# Side chains at the interface of a minibinder and a TPR protein

The target is a TPR repeat-containing protein from Planctomycetaceae.

Target sequence: MSDLNALYDEANQLKEQGNLEGAVEKLQQILAEDENYVLAHTALAVHLQRLGHNEQALAHAKKVVELEPNDPFSHAQLSVISQRCGRITEAEDALAHSQKMGGGGCGN

Starting binder sequence: QLPFTKQQTELLKVFSSRIIKYEKELKKSTSSNRRLSLTTKIIIDIEEIIDVLMAFIRRNERAAQ

Modelled complex:
Amino acid sequence: MSDLNALYDEANQLKEQGNLEGAVEKLQQILAEDENYVLAHTALAVHLQRLGHNEQALAHAKKVVELEPNDPFSHAQLSVISQRCGRITEAEDALAHSQKMGGGGCGN
Amino acid sequence: QLPFTKQQTELLKVFSSRIIKYEKELKKSTSSNRRLSLTTKIIIDIEEIIDVLMAFIRRNERAAQ
């Protein structure tokens, strides 16, 4: 039996060493055991976008929204990833959705 | 030099505000899964701030060439 939180920590160590491809590989290993491990999707969205894999990054950001639809963080992350992928209208829609949930507390 | 976009400015405000909120929640939390979730989200928000700033800097460097 695997400790998925420990595997997640290993993926973070690889990322901190600058090895994004190794981090992605470890995170995908986590998802092979539990496709609903939300932190792996959150990290994959970031790392895959940085590696230039925009469609894969968007899919993971959308999965985070599907898994935690009532967490404003999920929609804010989708907004960031969409913007970086050049999908400006989708990014604006996701940010607005996050703010409408009452968690968009940017104080302005 | 090119300014921050409106979207970049809004994201910077959202990230910093959420980091502060999550840090306060982290000080109160004793659940190891909740603490992992909070620390992960804080770290992502910090890195997103850095990425927004680096994109701003690089965009301005290209425009200056």

All structures and binding effects here are computed predictions, not experimental measurements.

## Contacts along both helices

The starting binder is our first reference, the design to beat. The first mutant changes its Glu47, which forms a salt bridge from helix 2 to target Lys15, to Met. With this substitution, the predicted verdict for binding is impairment. No reliable pose emerges; Met probably gives up the charge pair without supplying enough packing in return.

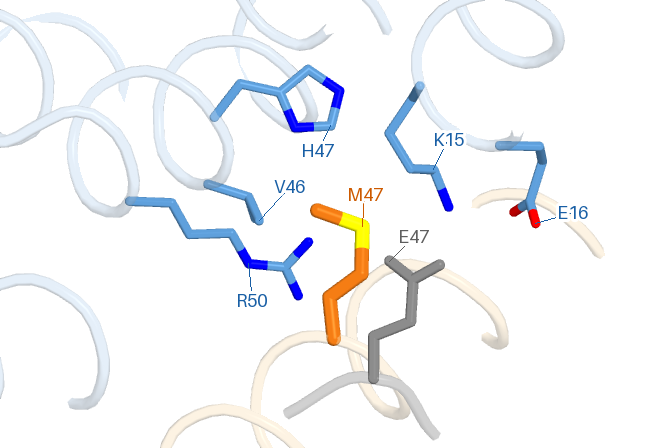
Glu47 to Met on the reference pose, with the old side chain gray, the new one orange, and target residues, including Lys15 and Arg50, blue. In every panel, a dashed line is a polar contact in that particular model; the text counts only contacts that most of the models share.

On binder helix 1, Leu11 to Val shortens a side chain resting on target Val80 and Leu95. Against the reference, this mutant loses on predicted affinity. Its placement is uncertain, but Val may be too short to reach that nonpolar patch.

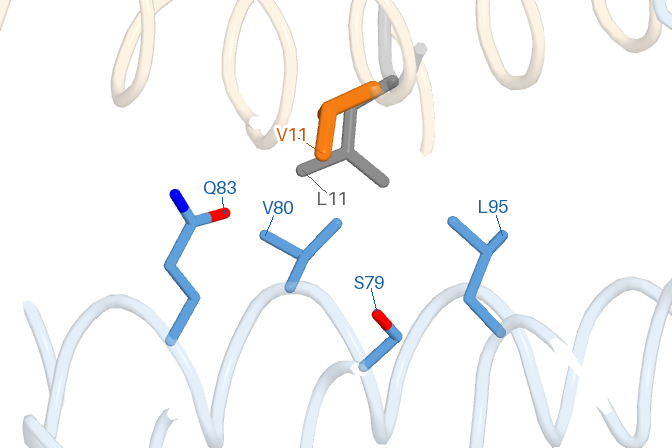
Leu11 to Val on the reference pose, with target Val80 and Leu95.

Thr40 to Lys replaces a helix 2 residue lying against target Tyr8 and Leu39. This mutant is expected to bind worse. It has no dependable pose, and a long, charged side chain plausibly fits poorly against these largely hydrophobic neighbors.

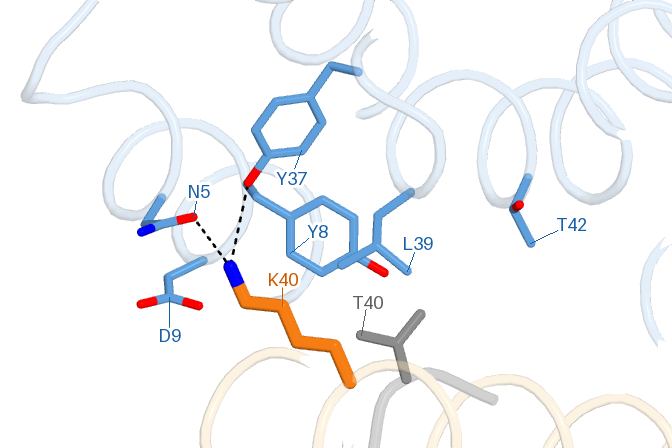
Thr40 to Lys, with target Tyr8 and Leu39.

The next mutant combines Gln7 to Tyr, Leu36 to Thr and Asp51 to Trp. Gln7 touches target Gln83, Leu36 meets target Asn5 and Leu39, and Asp51 pairs with target Arg50 and Arg84. According to the prediction, the combination makes the binder worse at holding the target. No convincing complex forms, and the cost cannot be assigned to any one substitution.

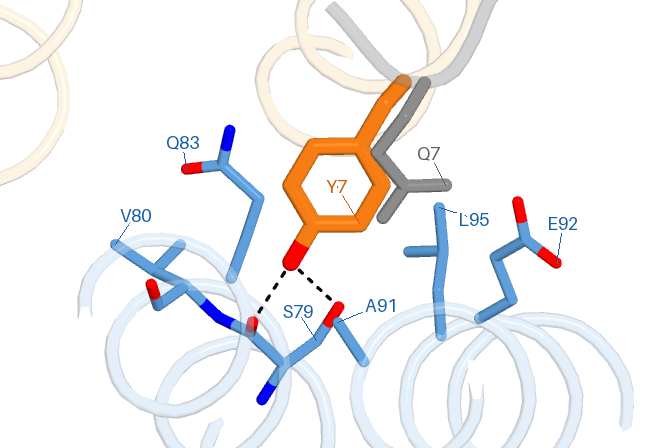
Gln7 to Tyr, with target Gln83, Glu92 and Leu95.

Ser17 to Ala alters a helix 1 position with no consistent target contact. Carrying it, the modelled complex appears less stable than the reference. The pose is uncertain, and the contacts do not explain the loss.

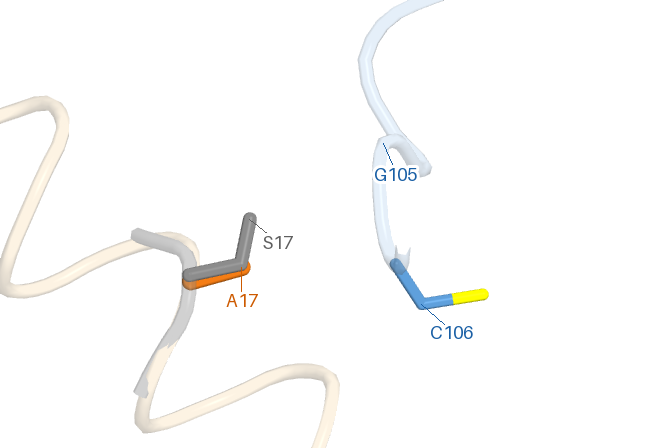
Ser17 to Ala on the reference pose, with target Gly105 and Cys106.

## Around target Phe73 and Leu39

Asp45 to Leu changes a helix 2 residue that only grazes target Phe73. If Leu is introduced, the computed verdict is improvement, and this mutant becomes the reference. Leu45 settles against the ring, while binder Arg18 shifts from target Phe73 to Pro72. An aromatic surface probably prefers a hydrocarbon neighbor to a carboxylate, which is costly to take out of water.

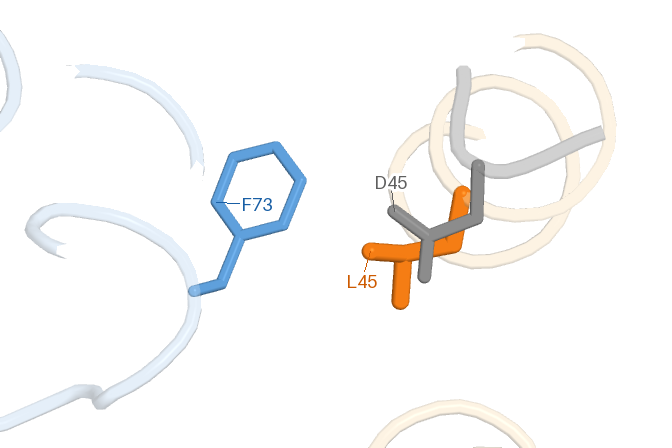
Asp45 to Leu, with target Phe73.

Leu45 to Gln puts an amide at that same contact with target Phe73. Against the new reference, the mutant loses heavily on predicted affinity. No trustworthy pose results, consistent with this position needing nonpolar bulk and not merely the absence of charge.

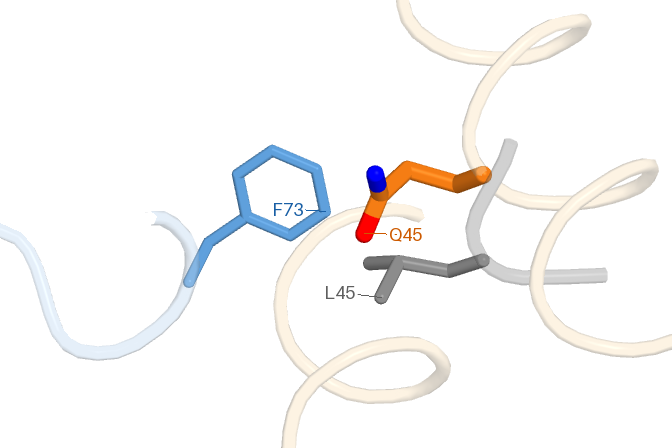
Leu45 to Gln, with target Phe73.

Glu10 to Lys, Tyr22 to Val and Lys41 to Leu come together. Glu10 touches target Gln99, Tyr22 hydrogen-bonds to target Asp71, and Lys41 pairs with target Glu68 and Asp71; Tyr22 and Lys41 also lean on target Phe73. The upshot is far worse predicted binding. The pose is unresolved. Lost polar partners for the target's acidic loop could be responsible, though no substitution is tested alone.

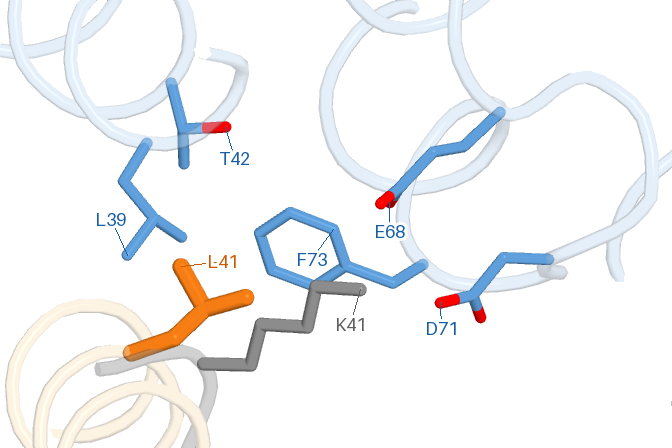
Lys41 to Leu on the reference pose, with target Glu68, Asp71 and Phe73.

Leu36 to Glu replaces a side chain now nestled against target Asn5, Tyr8 and Leu39. The prediction makes this binder much worse at holding the target. It cannot be placed reliably, perhaps because a charge now sits where hydrophobic packing is needed.

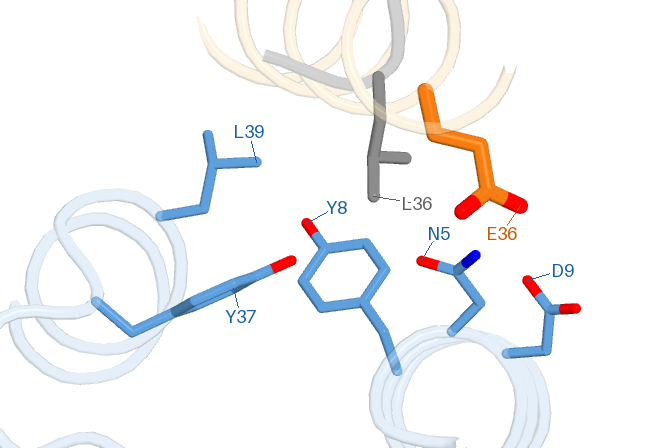
Leu36 to Glu, with target Asn5, Tyr8 and Leu39.

## Near target Gln99 and Arg84

On helix 1, Glu10 to Arg reverses the charge of a residue resting on target Gln99. With Arg, the computed complex appears more stable, so the substitution joins Leu45 in the reference. Arg10 forms a salt bridge with target Glu92, lies along Leu95 and Gln99, and hydrogen-bonds to the latter. Its length and positive charge likely suit this stretch of target helix.

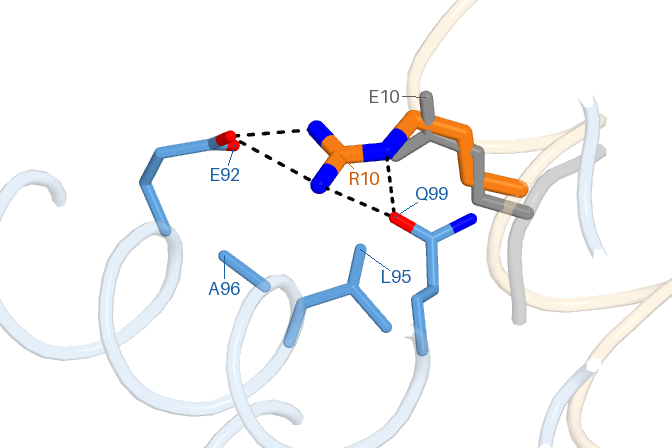
Glu10 to Arg, with target Glu92, Leu95 and Gln99.

Helix 2 next receives Ile43 to Trp, Glu47 to Tyr and Glu48 to Phe. Ile43 has no lasting contact, while Glu47 and Glu48 pair with target Lys15 and Arg84, respectively. The predicted verdict is a large improvement, and all three enter the reference.

Trp43 now lies against target Lys15 and His47. Tyr47 meets target Val46, Arg50 and Arg84, hydrogen-bonding to the last, and Phe48 covers target Val46, Gln77 and Val80. Binder Val14 also gains contact with target Leu95. Broad aromatic packing probably outweighs the lost salt bridges, but the credit belongs to the group.

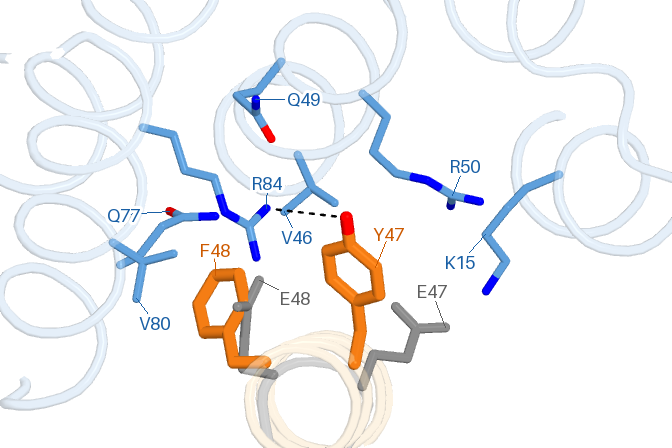
Glu47 to Tyr and Glu48 to Phe, with target Val46, Arg50, Val80 and Arg84.

Asp51 to Asn neutralizes a binder residue paired with target Arg84. This mutant ties with the reference on predicted affinity and is not kept. Asn51 only brushes the arginine, suggesting that the salt bridge adds little in this setting.

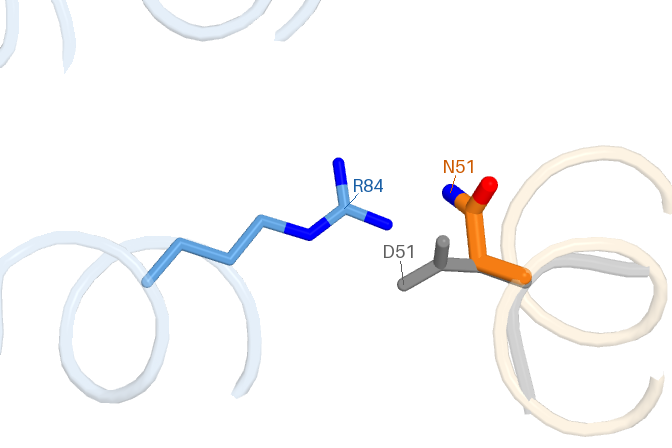
Asp51 to Asn, with target Arg84.

## Target Phe73 and the surface facing helix 1

Leu45 to Thr places a smaller, polar residue at the binder's contact with target Phe73. Here the expectation is far worse binding. Thr45 scarcely reaches the ring, again pointing to a need for nonpolar bulk. Elsewhere, binder Leu2, Gln8 and Leu11 gain contacts, but Arg10 loses its bridge to target Glu92 and Val14 leaves target Leu95.

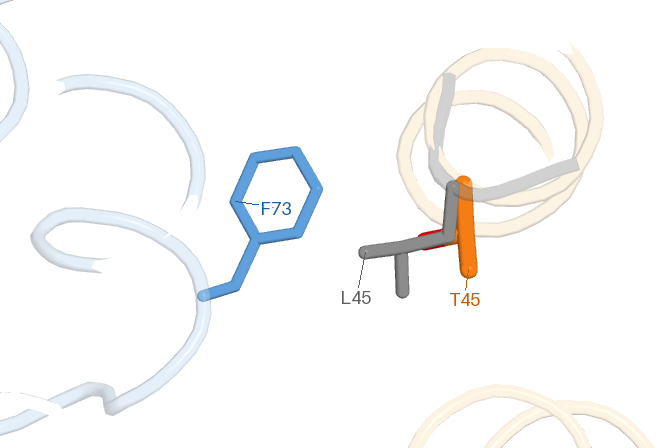
Leu45 to Thr, with target Phe73.

Arg10 to His, Val14 to Leu and Phe15 to Leu all alter helix 1. Arg10 engages target Glu92, Leu95 and Gln99, Val14 shares the last two, and Phe15 rests on target Val80. According to the prediction, the binder becomes much worse at holding the target. His10 keeps target Leu95 and Gln99 but lacks the salt bridge, Leu14 meets target Ser98 and Gln99, and Leu15 merely skims target Ala76. Binder Arg18 also loses its bridge to target Asp71. Lost charge pairing and aromatic packing may both contribute.

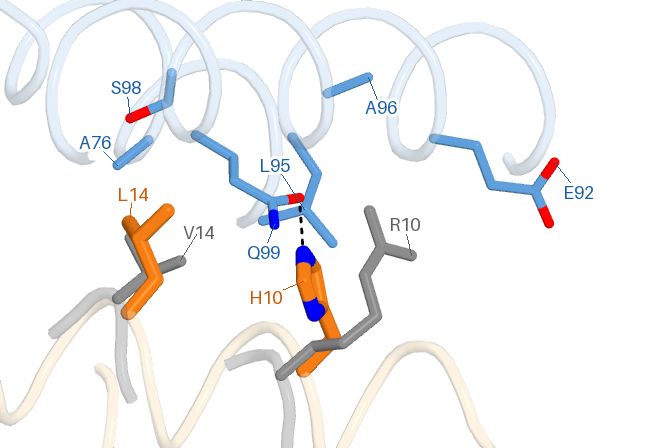
Val14 to Leu and Arg10 to His, with target Glu92, Leu95, Ser98 and Gln99.

Lys41 to Arg preserves the charge of a residue that bridges target Glu68 and Asp71 and touches Phe73. Carrying Arg, the modelled complex appears less stable than the reference. Arg41 keeps those partners, yet binder Arg10 and Arg18 lose their salt bridges, with Arg18 hydrogen-bonding to target Pro72 and Ser98 instead. The bulkier tip may unsettle the wider interface.

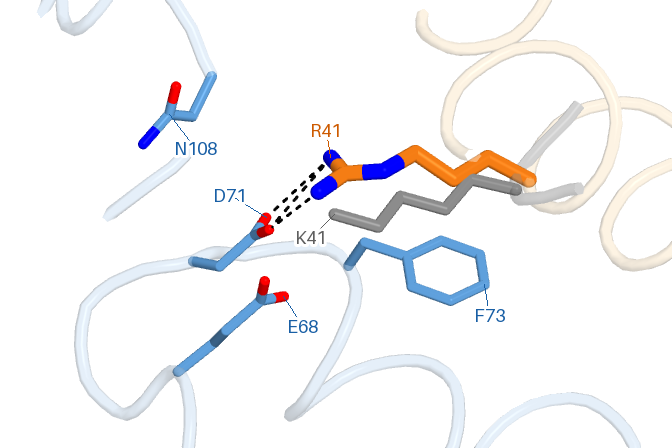
Lys41 to Arg, with target Glu68, Asp71 and Phe73.

Gln7 to Trp enlarges a binder residue now in faint contact with target Glu92 and Leu95. If Trp is introduced, the computed verdict is impairment. Trp7 hydrogen-bonds to target Ser79 and packs against Val80, Gln83, Glu92 and Leu95, so its own contacts do not explain the result. The loss of binder Arg18's bridge to target Asp71 might play a part.

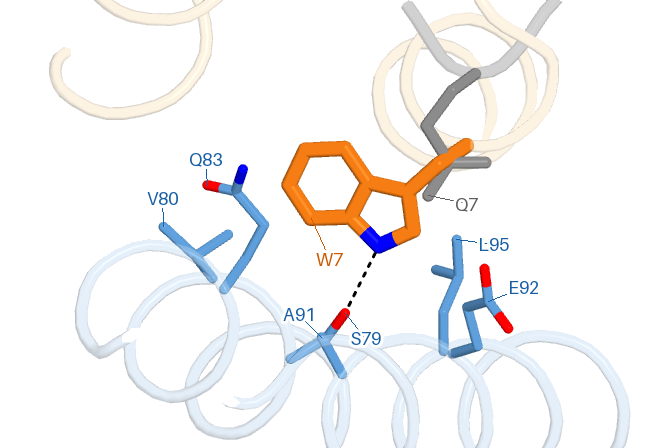
Gln7 to Trp, with target Ser79, Val80, Gln83, Glu92 and Leu95.

## Target Pro72 and the middle of helix 2

Arg18 to Tyr is combined with Ser37 to Gln and Trp43 to Gln. Arg18 pairs with target Asp71 and touches Pro72, Ser37 meets target Leu39, and Trp43 covers target Lys15 and His47. This mutant is predicted to bind about the same, so the reference stays. Tyr18 lies against target Pro72, Phe73 and Ala76 and hydrogen-bonds to Ser98. Gln37 retains target Leu39, while Gln43 hardly reaches target Asn12. Gains at position 18 may offset losses at 43.

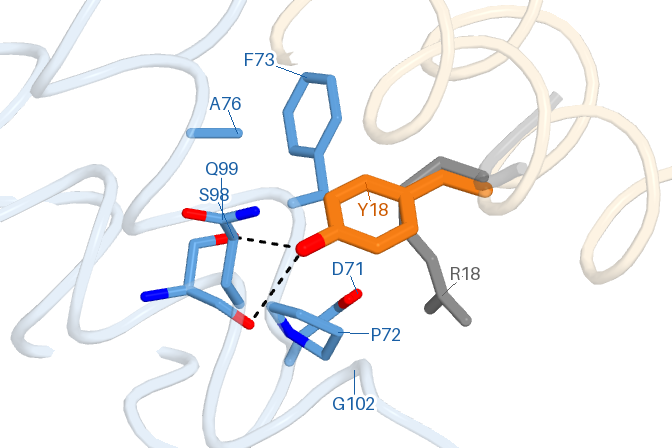
Arg18 to Tyr, with target Asp71, Pro72, Phe73 and Ser98.

Another mutant joins Arg18 to Phe, beside target Asp71 and Pro72, with Ile44 to Gln and Tyr47 to Trp. Ile44 sits against target Thr42, Val46 and Phe73, and Tyr47 against target Val46, Arg50 and Arg84. The prediction leaves this binder no better or worse at holding the target, and it is not kept. Phe18 contacts target Pro72, Ala76, Ser98 and Gly102. Gln44 keeps much of the old packing and hydrogen-bonds to target Gln77 and the Thr42 backbone, whereas Trp47 finds no steady partner. Opposing effects may again cancel.

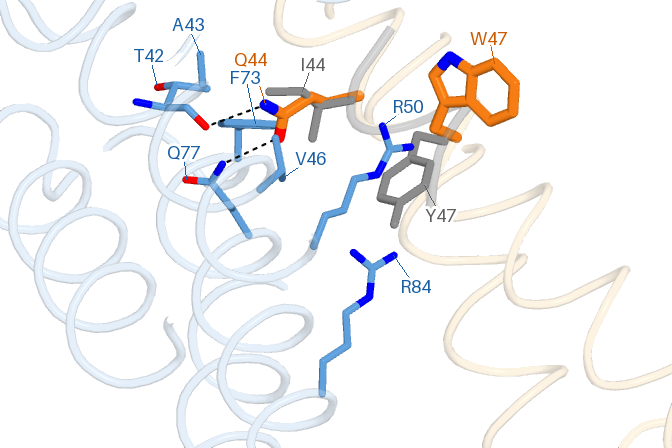
Ile44 to Gln and Tyr47 to Trp, with target Thr42, Val46, Gln77 and Arg84.

## The whole interface

The best design carries Glu10 to Arg, Ile43 to Trp, Asp45 to Leu, Glu47 to Tyr and Glu48 to Phe. Its interface is confidently modelled, and it is predicted to bind far better than the starting binder.

Final binder sequence: QLPFTKQQTRLLKVFSSRIIKYEKELKKSTSSNRRLSLTTKIWILIYFIIDVLMAFIRRNERAAQ

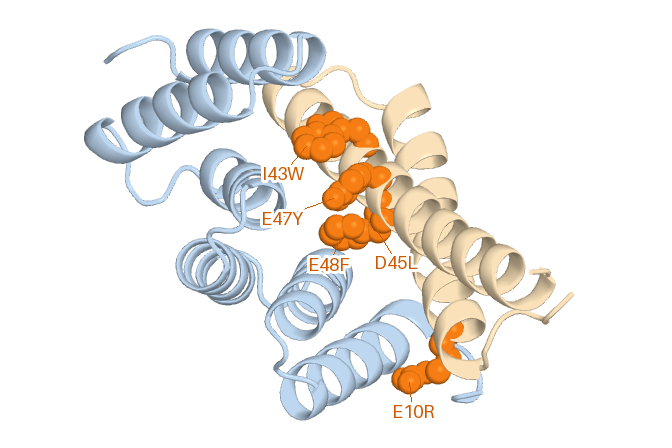
The final complex, with the target pale blue, the binder pale orange, and side chains that differ from the start as orange spheres.

On binder helix 2, the predictions favor a broad hydrophobic face: Leu45 against target Phe73, and aromatics at 43, 47 and 48, supported as a group, around target His47, Val46 and Val80. They also favor retaining Leu36 and compact Thr40 near target Tyr8, and Lys41 at the target's acidic loop. On helix 1, they favor Arg10 reaching target Glu92 and Leu11 against target Leu95, with Val14 and Phe15 probably worth keeping. Position 51 tolerates Asn, and aromatics at 18 are tolerated in the combinations tried.

The predictions disfavor polar residues at binder position 45, Glu at 36, Lys at 40 and Met at 47. They also argue against assuming that a conservative swap is harmless, as with Val11, Ala17 or Arg41, or that extra contact raises predicted affinity, as with Trp7.